The target is a SpoVG family regulatory protein from the Terrabacteria group.

Target sequence: MQITNVRIILIKDDASVLKGIASVIFDDVFLVRDIRIIENEKGMFISMPSKKTAKGIIKNIAHPLNAETRKMMEIEIYKAYDLKKQDLANDNQEKTELN

Starting antibody Fv: VH: EVQLVESGGGLVQPGGSLRLSCAASGFTFRRFDMNWVRQAPGKGLEWVGEIKSKKDGGTTHYAESVKGRFTISRDDSKNSLYLQMNSLKTEDTAVYYCARLNVNSEVAGNPQYREDPWGQGTTVTVSS VL: DIVMTQTPLSLSVTPGQPASISCKSSQSVIDIFIDEKLNWVLQKPGQSPQRLIYEASNRDSGVPDRFSGSGSGTDFTLKISRVEAEDVGVYYCMQTYSNPTFGQGTKLEIK

Modelled complex:
Amino acid sequence: MQITNVRIILIKDDASVLKGIASVIFDDVFLVRDIRIIENEKGMFISMPSKKTAKGIIKNIAHPLNAETRKMMEIEIYKAYDLKKQDLANDNQEKTELN
Amino acid sequence: EVQLVESGGGLVQPGGSLRLSCAASGFTFRRFDMNWVRQAPGKGLEWVGEIKSKKDGGTTHYAESVKGRFTISRDDSKNSLYLQMNSLKTEDTAVYYCARLNVNSEVAGNPQYREDPWGQGTTVTVSS
Amino acid sequence: DIVMTQTPLSLSVTPGQPASISCKSSQSVIDIFIDEKLNWVLQKPGQSPQRLIYEASNRDSGVPDRFSGSGSGTDFTLKISRVEAEDVGVYYCMQTYSNPTFGQGTKLEIK
């Protein structure tokens, strides 16, 4: 099972622990949306999509079943996240220089 | 403030040519696909064509009604979009708008990526 | 090309009353990330078009919450919960899944 596409939406608010939202396509045939990229005092991690039940309990609706798959997801998501951050940082530098 | 300003409209005879320009400001122009949309007098909006950002290949796509006659180009160093119109017909008479039509959601909370501006339009009249 | 069909093509509404505009696409406008590539655009009299709703249900910044979009796939609806005089104009649905195409427009007038 391979990740074949990753979309990252960055969160501009530097004060937020939520740094981005990832969508991942596996083997070109299966999509998982709303994977949250969180960074807090304990470090960076991904939070799987979840929903709130009628009783207020938050449950994951999609998640890896083993550590190998979770690590593969983290590697690919963090790579895409870092590339997106770098790409947009370059845009800001170029805009400043044009002005 | 995101802004798009069209220019270059005017009166032209059938078979003639005209080049429209669109000056962009307030956003990172090179990251956005750009579009031309027209509106004939008393009619609805009609998409004319697009040019993709360089990151997405820089390819152009056209409505069938203008394919082969119109050419879209961009100059990212000048934040400018162009529409070269050749072999003009009376049915090309319209107000021409420069627009970003696709949502760019690369960054949540960034105004330049959430606004979807249209220019004020420039009028092209094709008449004998 | 994807054909966008709006109904009704004209609406006359008493201020304070609701309005509803339907848009149907000839094929699905959902992308591989399950985003609805359907937008609602308003052209007020004498003005350039301006987007109200993107991805079927998200209001643009500054758009009043009396505007709401819904639907998925091929069937979409724009609702105005309480029409105001400033809402007059022509409303277009527009897809950006493929080469962009517009509906015919719905002219909203005040009675």
């Amino acid at each position: 099972m391979q990740i074949t596409n990753v979309r990252i939406i960055l969160i501009k608010d530097d004060a937020s622990v939520l740094k981005g939202i990832a969508s991942v396509i596996f083997d070109d045939v299966f999509l998982v949306r709303d994977i949250r990229i969180i960074e807090n005092e304990k470090g960076m991690f991904i939070s799987m999509p979840s929903k709130k039940t009628a009783k207020g309990i938050i449950k994951n609706i999609a998640h890896p079943l083993n550590a190998e798959t979770r690590k593969m997801m983290e590697i690919e998501i963090y790579k895409a996240y870092d590339l997106k951050k770098q790409d947009l940082a370059n845009d800001n530098q170029e805009k400043t220089e044009l002005n | 403030e995101v802004q798009l300003v069209e220019s270059g409209g005017g009166l032209v005879q059938p078979g003639g040519s005209l080049r429209l320009s669109c000056a962009a400001s307030g956003f990172t122009f090179r990251r956005f696909d750009m579009n031309w949309v027209r509106q004939a007098p008393g009619k609805g909006l009609e998409w004319v064509g697009e040019i993709k950002s360089k990151k997405d290949g820089g390819t152009t796509h056209y409505a069938e009604s203008v394919k082969g006659r119109f050419t879209i180009s961009r100059d990212d160093s000048k934040n400018s979009l162009y529409l070269q119109m050749n072999s003009l017909k009376t049915e090309d008479t319209a107000v021409y708008y420069c627009a970003r039509l696709n949502v760019n959601s690369e960054v949540a909370g960034n105004p330049q990526y959430r606004e979807d501006p249209w220019g004020q339009g420039t009028t092209v009249t094709v008449s004998s | 090309d994807i054909v966008m069909t709006q109904t009704p093509l004209s609406l006359s509404v008493t201020p304070g009353q609701p309005a509803s505009i339907s848009c149907k696409s000839s094929q699905s406008v959902i992308d591989i990330f399950i985003d609805e590539k359907l937008n609602w655009v308003l052209q007020k009299p004498g003005q350039s078009p301006q987007r109200l709703i993107y991805e079927a249900s998200n209001r643009d910044s500054g758009v009043p919450d009396r505007f709401s979009g819904s639907g998925s796939g091929t069937d979409f609806t724009l609702k105005i919960s309480r029409v105001e005089a400033e809402d007059v104009g022509v409303y277009y649905c527009m897809q950006t899944y493929s080469n962009p195409t517009f509906g015919q427009g719905t002219k909203l007038e005040i009675k």

All structures and binding changes described here are computational predictions, not experimental observations.

## Candidate 1: L:D35E

L:D35, in CDR-L1, forms salt bridges with target R7 and R33 (H: and L: mark the antibody's heavy and light chains, each numbered sequentially; target residues have no prefix). L:D35E keeps the charge and adds a methylene.

The substitution is predicted to impair binding, so the starting design remains the baseline. The glutamate cannot be placed reliably, but its extra length may carry the carboxylate past the best position between the arginines.

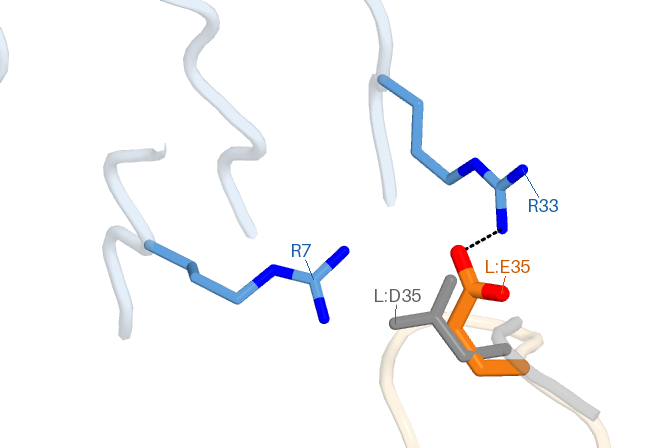
L:D35E beside R7 and R33, with the old side chain gray, the new one orange and target residues blue. Only one of the repeated predictions is pictured each time, with dashes for its possible hydrogen bonds; some don't hold up in repeat predictions, and the text doesn't count them.

## Candidate 2: L:D35Y

L:D35Y offers the same arginines a neutral aromatic ring in place of the acid. This is also expected to reduce affinity, and aspartate stays. There is no dependable pose, though the two results together suggest that both charge and short reach matter.

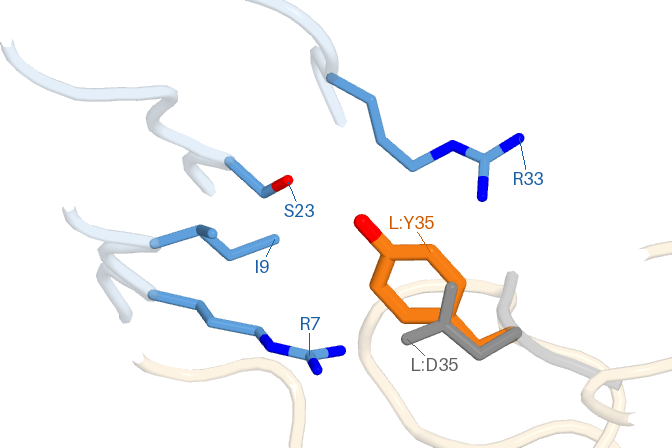
L:D35Y with target R7, I9, S23 and R33.

## Candidate 3: H:V107D

In CDR-H3, H:V107 rests against L10 and K12. H:V107D puts an acid next to that lysine.

The prediction is impaired binding, and the baseline stands. The new contacts are uncertain; stripping water from a carboxylate beside L10 may cost more than pairing with K12 could return.

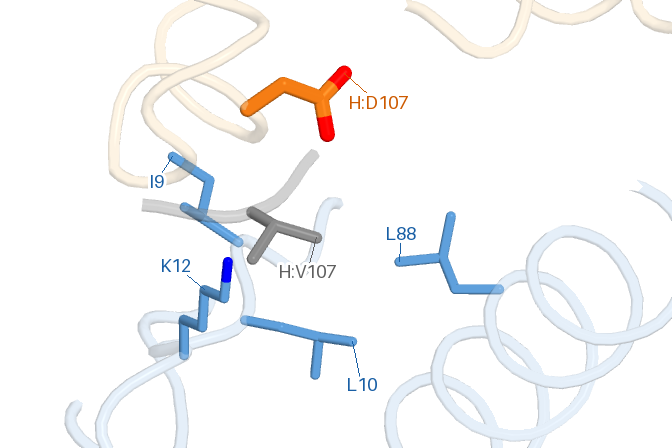
H:V107D overlaid on the baseline pose, near I9, L10, K12 and L88.

## Candidate 4: H:V107Y

H:V107Y presents a much larger, uncharged side chain to L10 and K12. Affinity is expected to fall, so valine is retained. The pose is unresolved, but a compact, β-branched residue may fit this loop better than either an acid or a ring.

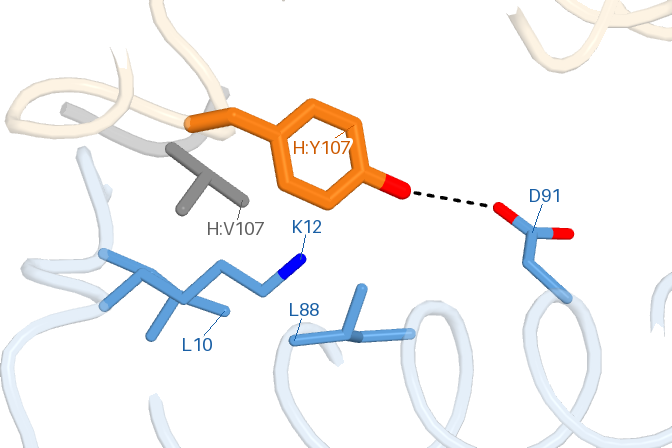
H:V107Y among target L10, K12, L88 and D91.

## Candidate 5: L:F33S

L:F33, in CDR-L1, lies across the target's strands, against R7, S23, I25 and L31. L:F33S replaces its ring with a hydroxyl.

Serine is predicted to impair binding and is set aside. Although no trustworthy pose emerges, it is probably too small and polar to cover I25 and L31.

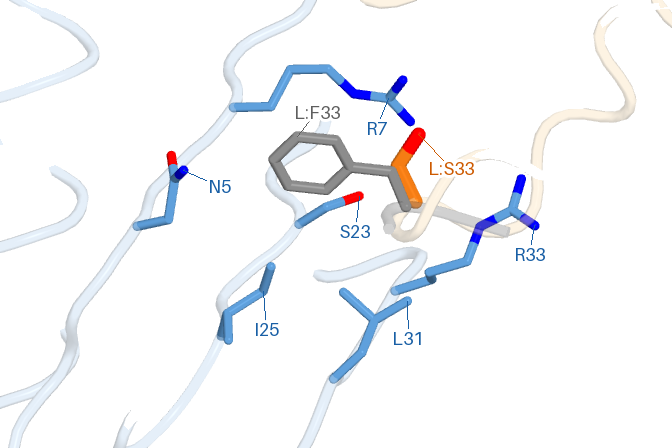
L:F33S overlaid on the baseline pose, with N5, R7, S23, I25, L31 and R33.

## Candidate 6: L:F33Q

L:F33Q brings a longer polar side chain to the patch under the phenylalanine. Reduced affinity is again expected, leaving the baseline unchanged. The glutamine's placement is unclear, but its amide is plausibly a poor partner for the aliphatic residues there.

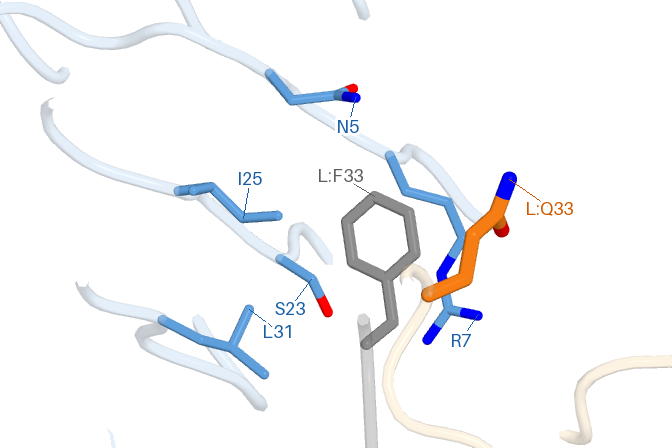
L:F33Q superimposed on the baseline pose, with N5, R7, S23, I25 and L31.

## Candidate 7: L:F33M

L:F33M exchanges the ring over I25 and L31 for a flexible hydrophobic chain. This too is predicted to impair binding, and phenylalanine stays.

Without a reliable pose, the inference rests on the series: hydrophobicity alone seems insufficient. A flat, rigid ring may best cover the strands while lying against R7.

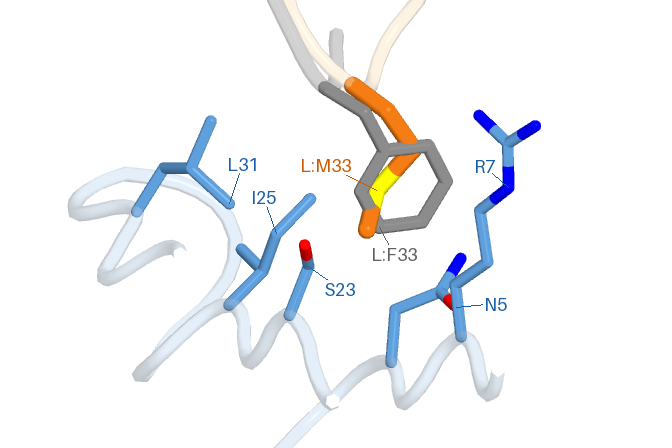
L:F33M facing target N5, R7, S23, I25 and L31.

## Candidate 8: H:R30K

H:R30, in CDR-H1, meets a target helix, leaning on D91 and forming salt bridges with D91 and E94. H:R30K swaps its guanidinium for an amine.

Predicted binding is essentially unchanged, and the baseline keeps arginine. Lysine retains only the E94 salt bridge, suggesting that contact with D91 from this position is dispensable.

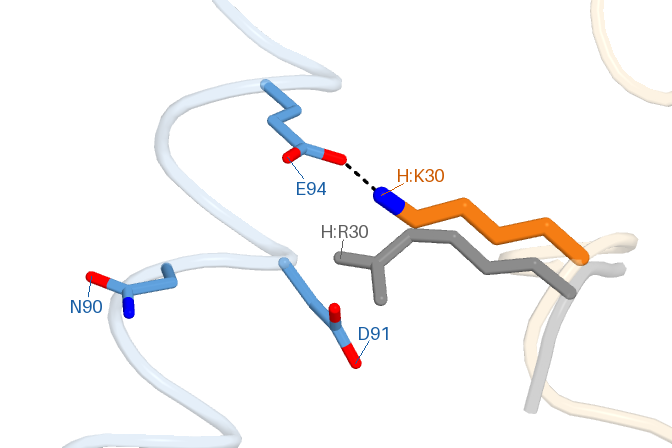
H:R30K alongside target N90, D91 and E94.

## Candidate 9: H:T28N

Nearby in CDR-H1, H:T28 sits against D91. H:T28N replaces its branched side chain with an amide.

The substitution is expected to enhance affinity and enters the baseline. Asparagine only grazes D91 and N92, while H:K55 in CDR-H2 loses both its D87 salt bridge and its like-charge approach to K84. These mixed changes do not clearly explain the gain.

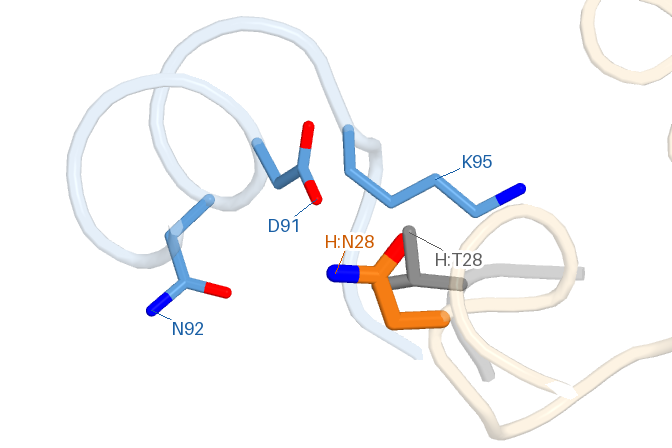
H:T28N with target D91, N92 and K95.

## Candidate 10: H:G109L

H:G109, in CDR-H3, makes only glancing contact with K12. H:G109L adds a bulky hydrophobic side chain.

Leucine is predicted to impair binding severely and is not kept. The variant cannot be positioned with confidence. Its bulk may disturb the neighbouring stretch, where H:E106 and H:A108 hydrogen-bond to the target, backbone to backbone.

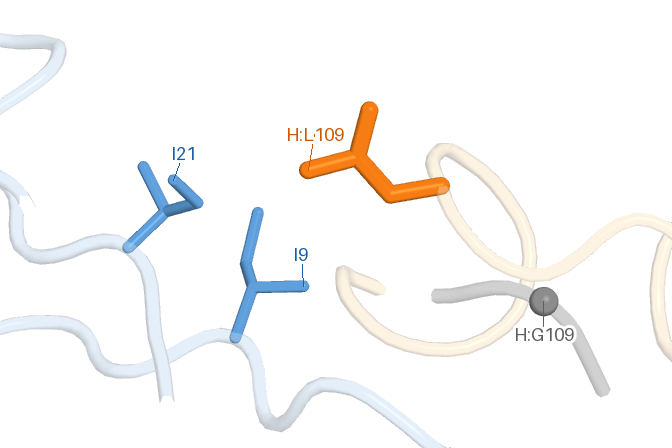
H:G109L overlaid on the baseline pose, near I9 and I21.

## Candidate 11: H:R31K

H:R31, in CDR-H1, forms salt bridges with D87 and D91 and lies against L88 and D91, close to the like charge of K84. H:R31K preserves its positive charge.

A large reduction in affinity is expected, so arginine remains. The lysine's contacts are uncertain, but its amine probably cannot reproduce the broad hydrogen bonding and flat packing surface of a guanidinium.

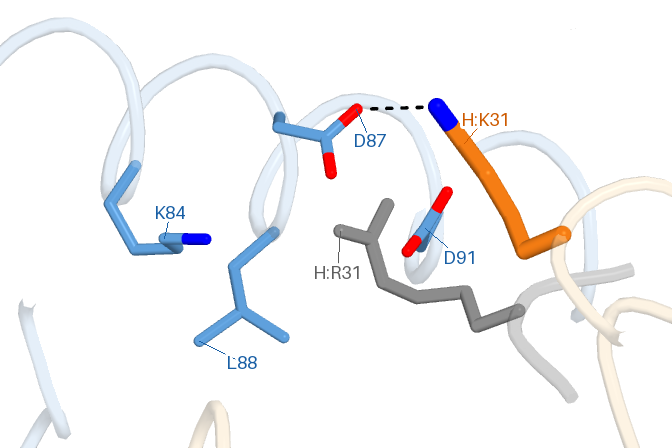
H:R31K beside target K84, D87, L88 and D91.

## Candidate 12: H:S105K

H:S105, in CDR-H3, just brushes I9 on a target strand. H:S105K introduces a long, positively charged side chain.

Binding is predicted to improve, and the lysine joins H:T28N in the baseline. It packs against I9, and this contact through its methylenes may outweigh repulsion from nearby R7. Elsewhere, L:I34 gains a backbone hydrogen bond to R33 and H:V107 loses its packing against L10 and K12, so a shift in the interface could also contribute.

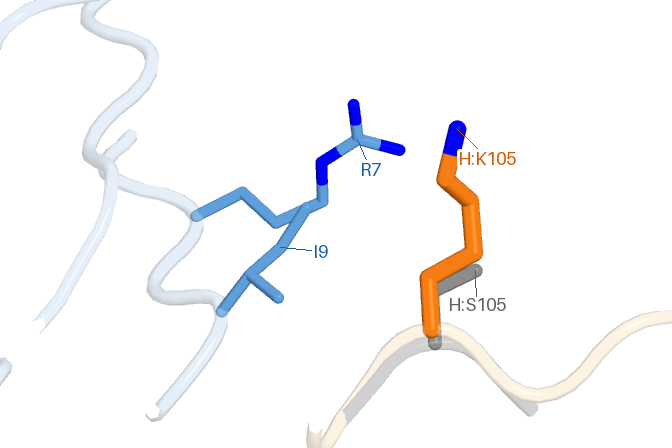
H:S105K next to target R7 and I9.

## Candidate 13: H:R31K

H:R31K is now made on the baseline carrying H:K105, where the arginine still engages D87, L88 and D91. Once more it is predicted to impair binding sharply and is dropped. No reliable pose results, but the repeat supports a need for arginine's shape as well as its charge.

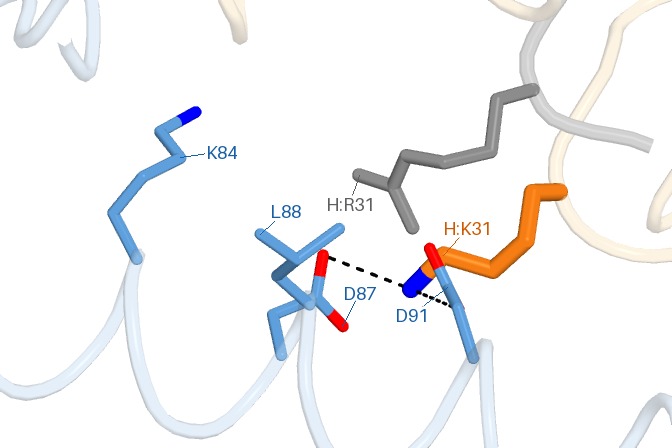
H:R31K in the H:K105 background, with K84, D87, L88 and D91.

## Candidate 14: H:N110D

H:N110, in CDR-H3, lies against K12 in a target loop. H:N110D converts the amide to a carboxylate of nearly the same shape.

Enhanced affinity is expected, and the substitution is carried forward. Aspartate keeps the packing and adds a salt bridge to K12. The likely benefit is a complementary charge at a spot where the shape already fits.

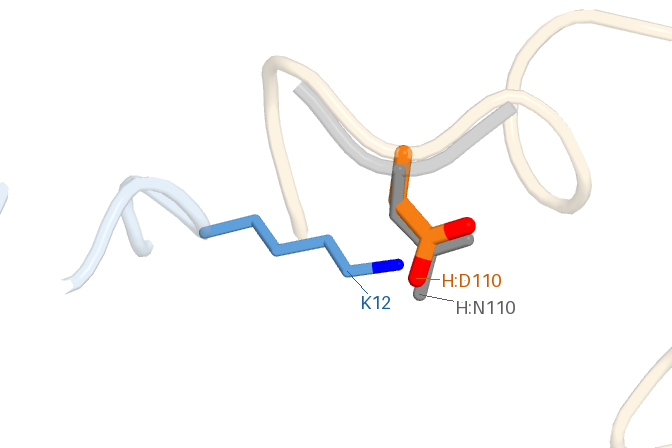
H:N110D beside target K12.

## Candidate 15: L:I34G

L:I34, in CDR-L1, touches L31 with its side chain and hydrogen-bonds to R33 through its backbone. L:I34G removes the side chain entirely.

Glycine is predicted to improve binding and becomes part of the baseline. The backbone bond survives and neighbouring L:F33 gains contact with N5, although this position's L31 packing and the salt bridge from H:R31 to D91 are lost. A freer backbone may let the aromatic ring settle more favorably.

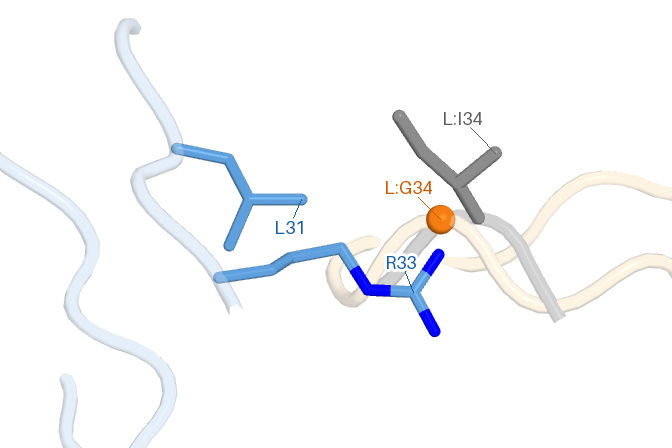
L:I34G with target L31 and R33.

## Candidate 16: H:R30G

H:R30 now packs against D91 and E94 and forms salt bridges with both. H:R30G strips away that side chain.

Expected affinity stays about level, and the baseline is retained. Glycine makes no lasting target contact, and H:N28 loses a hydrogen bond it has by now formed with D91. H:R31 regains its D91 salt bridge, which may compensate.

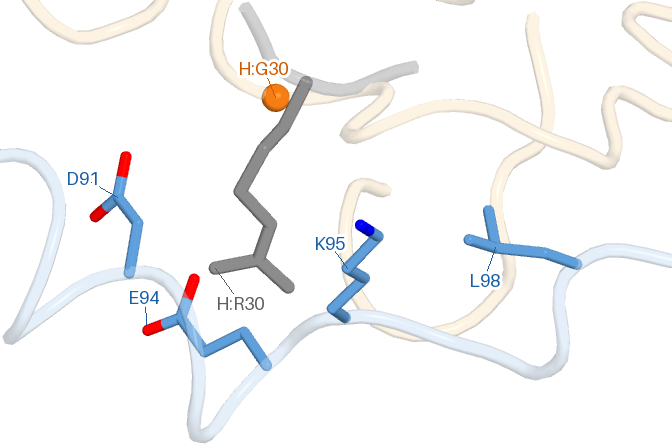
H:R30G near target D91, E94, K95 and L98.

## Candidate 17: H:G109N

H:G109 still only skims K12. H:G109N gives it a modest polar side chain.

Little change in binding is predicted, so glycine stays. Asparagine lightly touches I11, K12 and D13, while D91 trades its hydrogen bond with H:N28 for a salt bridge with H:R31. Asparagine may be tolerated where leucine is not because it is polar and more readily adopts glycine-like backbone angles.

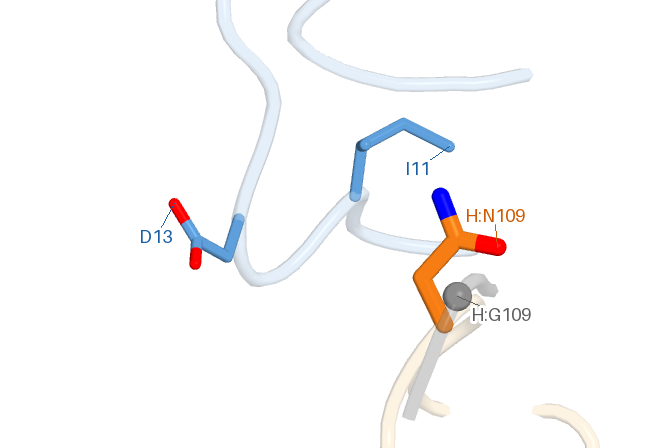
H:G109N with target I11 and D13.

## The resulting design and what the target favors

The best design overall carries H:T28N/H:S105K/H:N110D/L:I34G. It is predicted to bind far better than the start, and its interface is modelled with confidence.

Final sequence: VH: EVQLVESGGGLVQPGGSLRLSCAASGFNFRRFDMNWVRQAPGKGLEWVGEIKSKKDGGTTHYAESVKGRFTISRDDSKNSLYLQMNSLKTEDTAVYYCARLNVNKEVAGDPQYREDPWGQGTTVTVSS VL: DIVMTQTPLSLSVTPGQPASISCKSSQSVIDIFGDEKLNWVLQKPGQSPQRLIYEASNRDSGVPDRFSGSGSGTDFTLKISRVEAEDVGVYYCMQTYSNPTFGQGTKLEIK

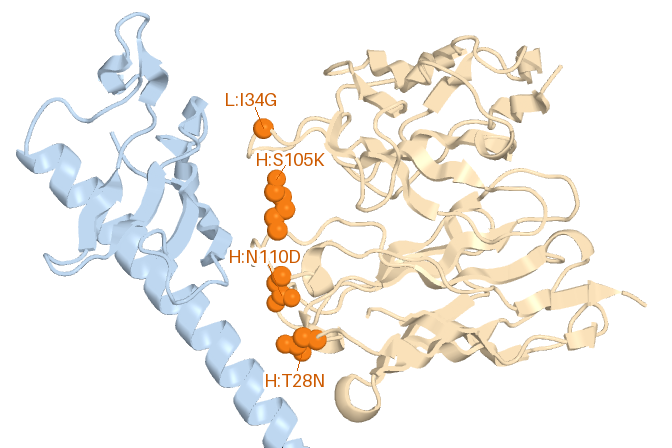
The whole final complex, with the target pale blue, the binder pale orange and side chains that differ from the start as orange spheres.

On the target's strands, the predictions favor phenylalanine at L:33, over R7, S23 and I25, and a short acid at L:35 to pair with R7 and R33. Between them, glycine is preferred to isoleucine at L:34, where the backbone supplies the contact.

CDR-H3 holds L10 and K12 through backbone hydrogen bonds from H:E106 and H:A108, positions that were not varied. Around them, the predictions favor lysine's reach toward I9 at H:105, a compact valine at H:107, glycine or asparagine at H:109, and aspartate facing K12 at H:110.

On the helix bearing D87, L88 and D91, the strongest predicted preference is for arginine at H:31. Asparagine is favored over threonine at H:28, whereas H:30 accepts lysine or even glycine despite the salt bridges its arginine makes.

The predictions argue against removing the ring at L:33, lengthening or replacing the acid at L:35, and putting an acid or a large ring at H:107. They weigh most heavily against leucine at H:109 and the seemingly conservative lysine at H:31.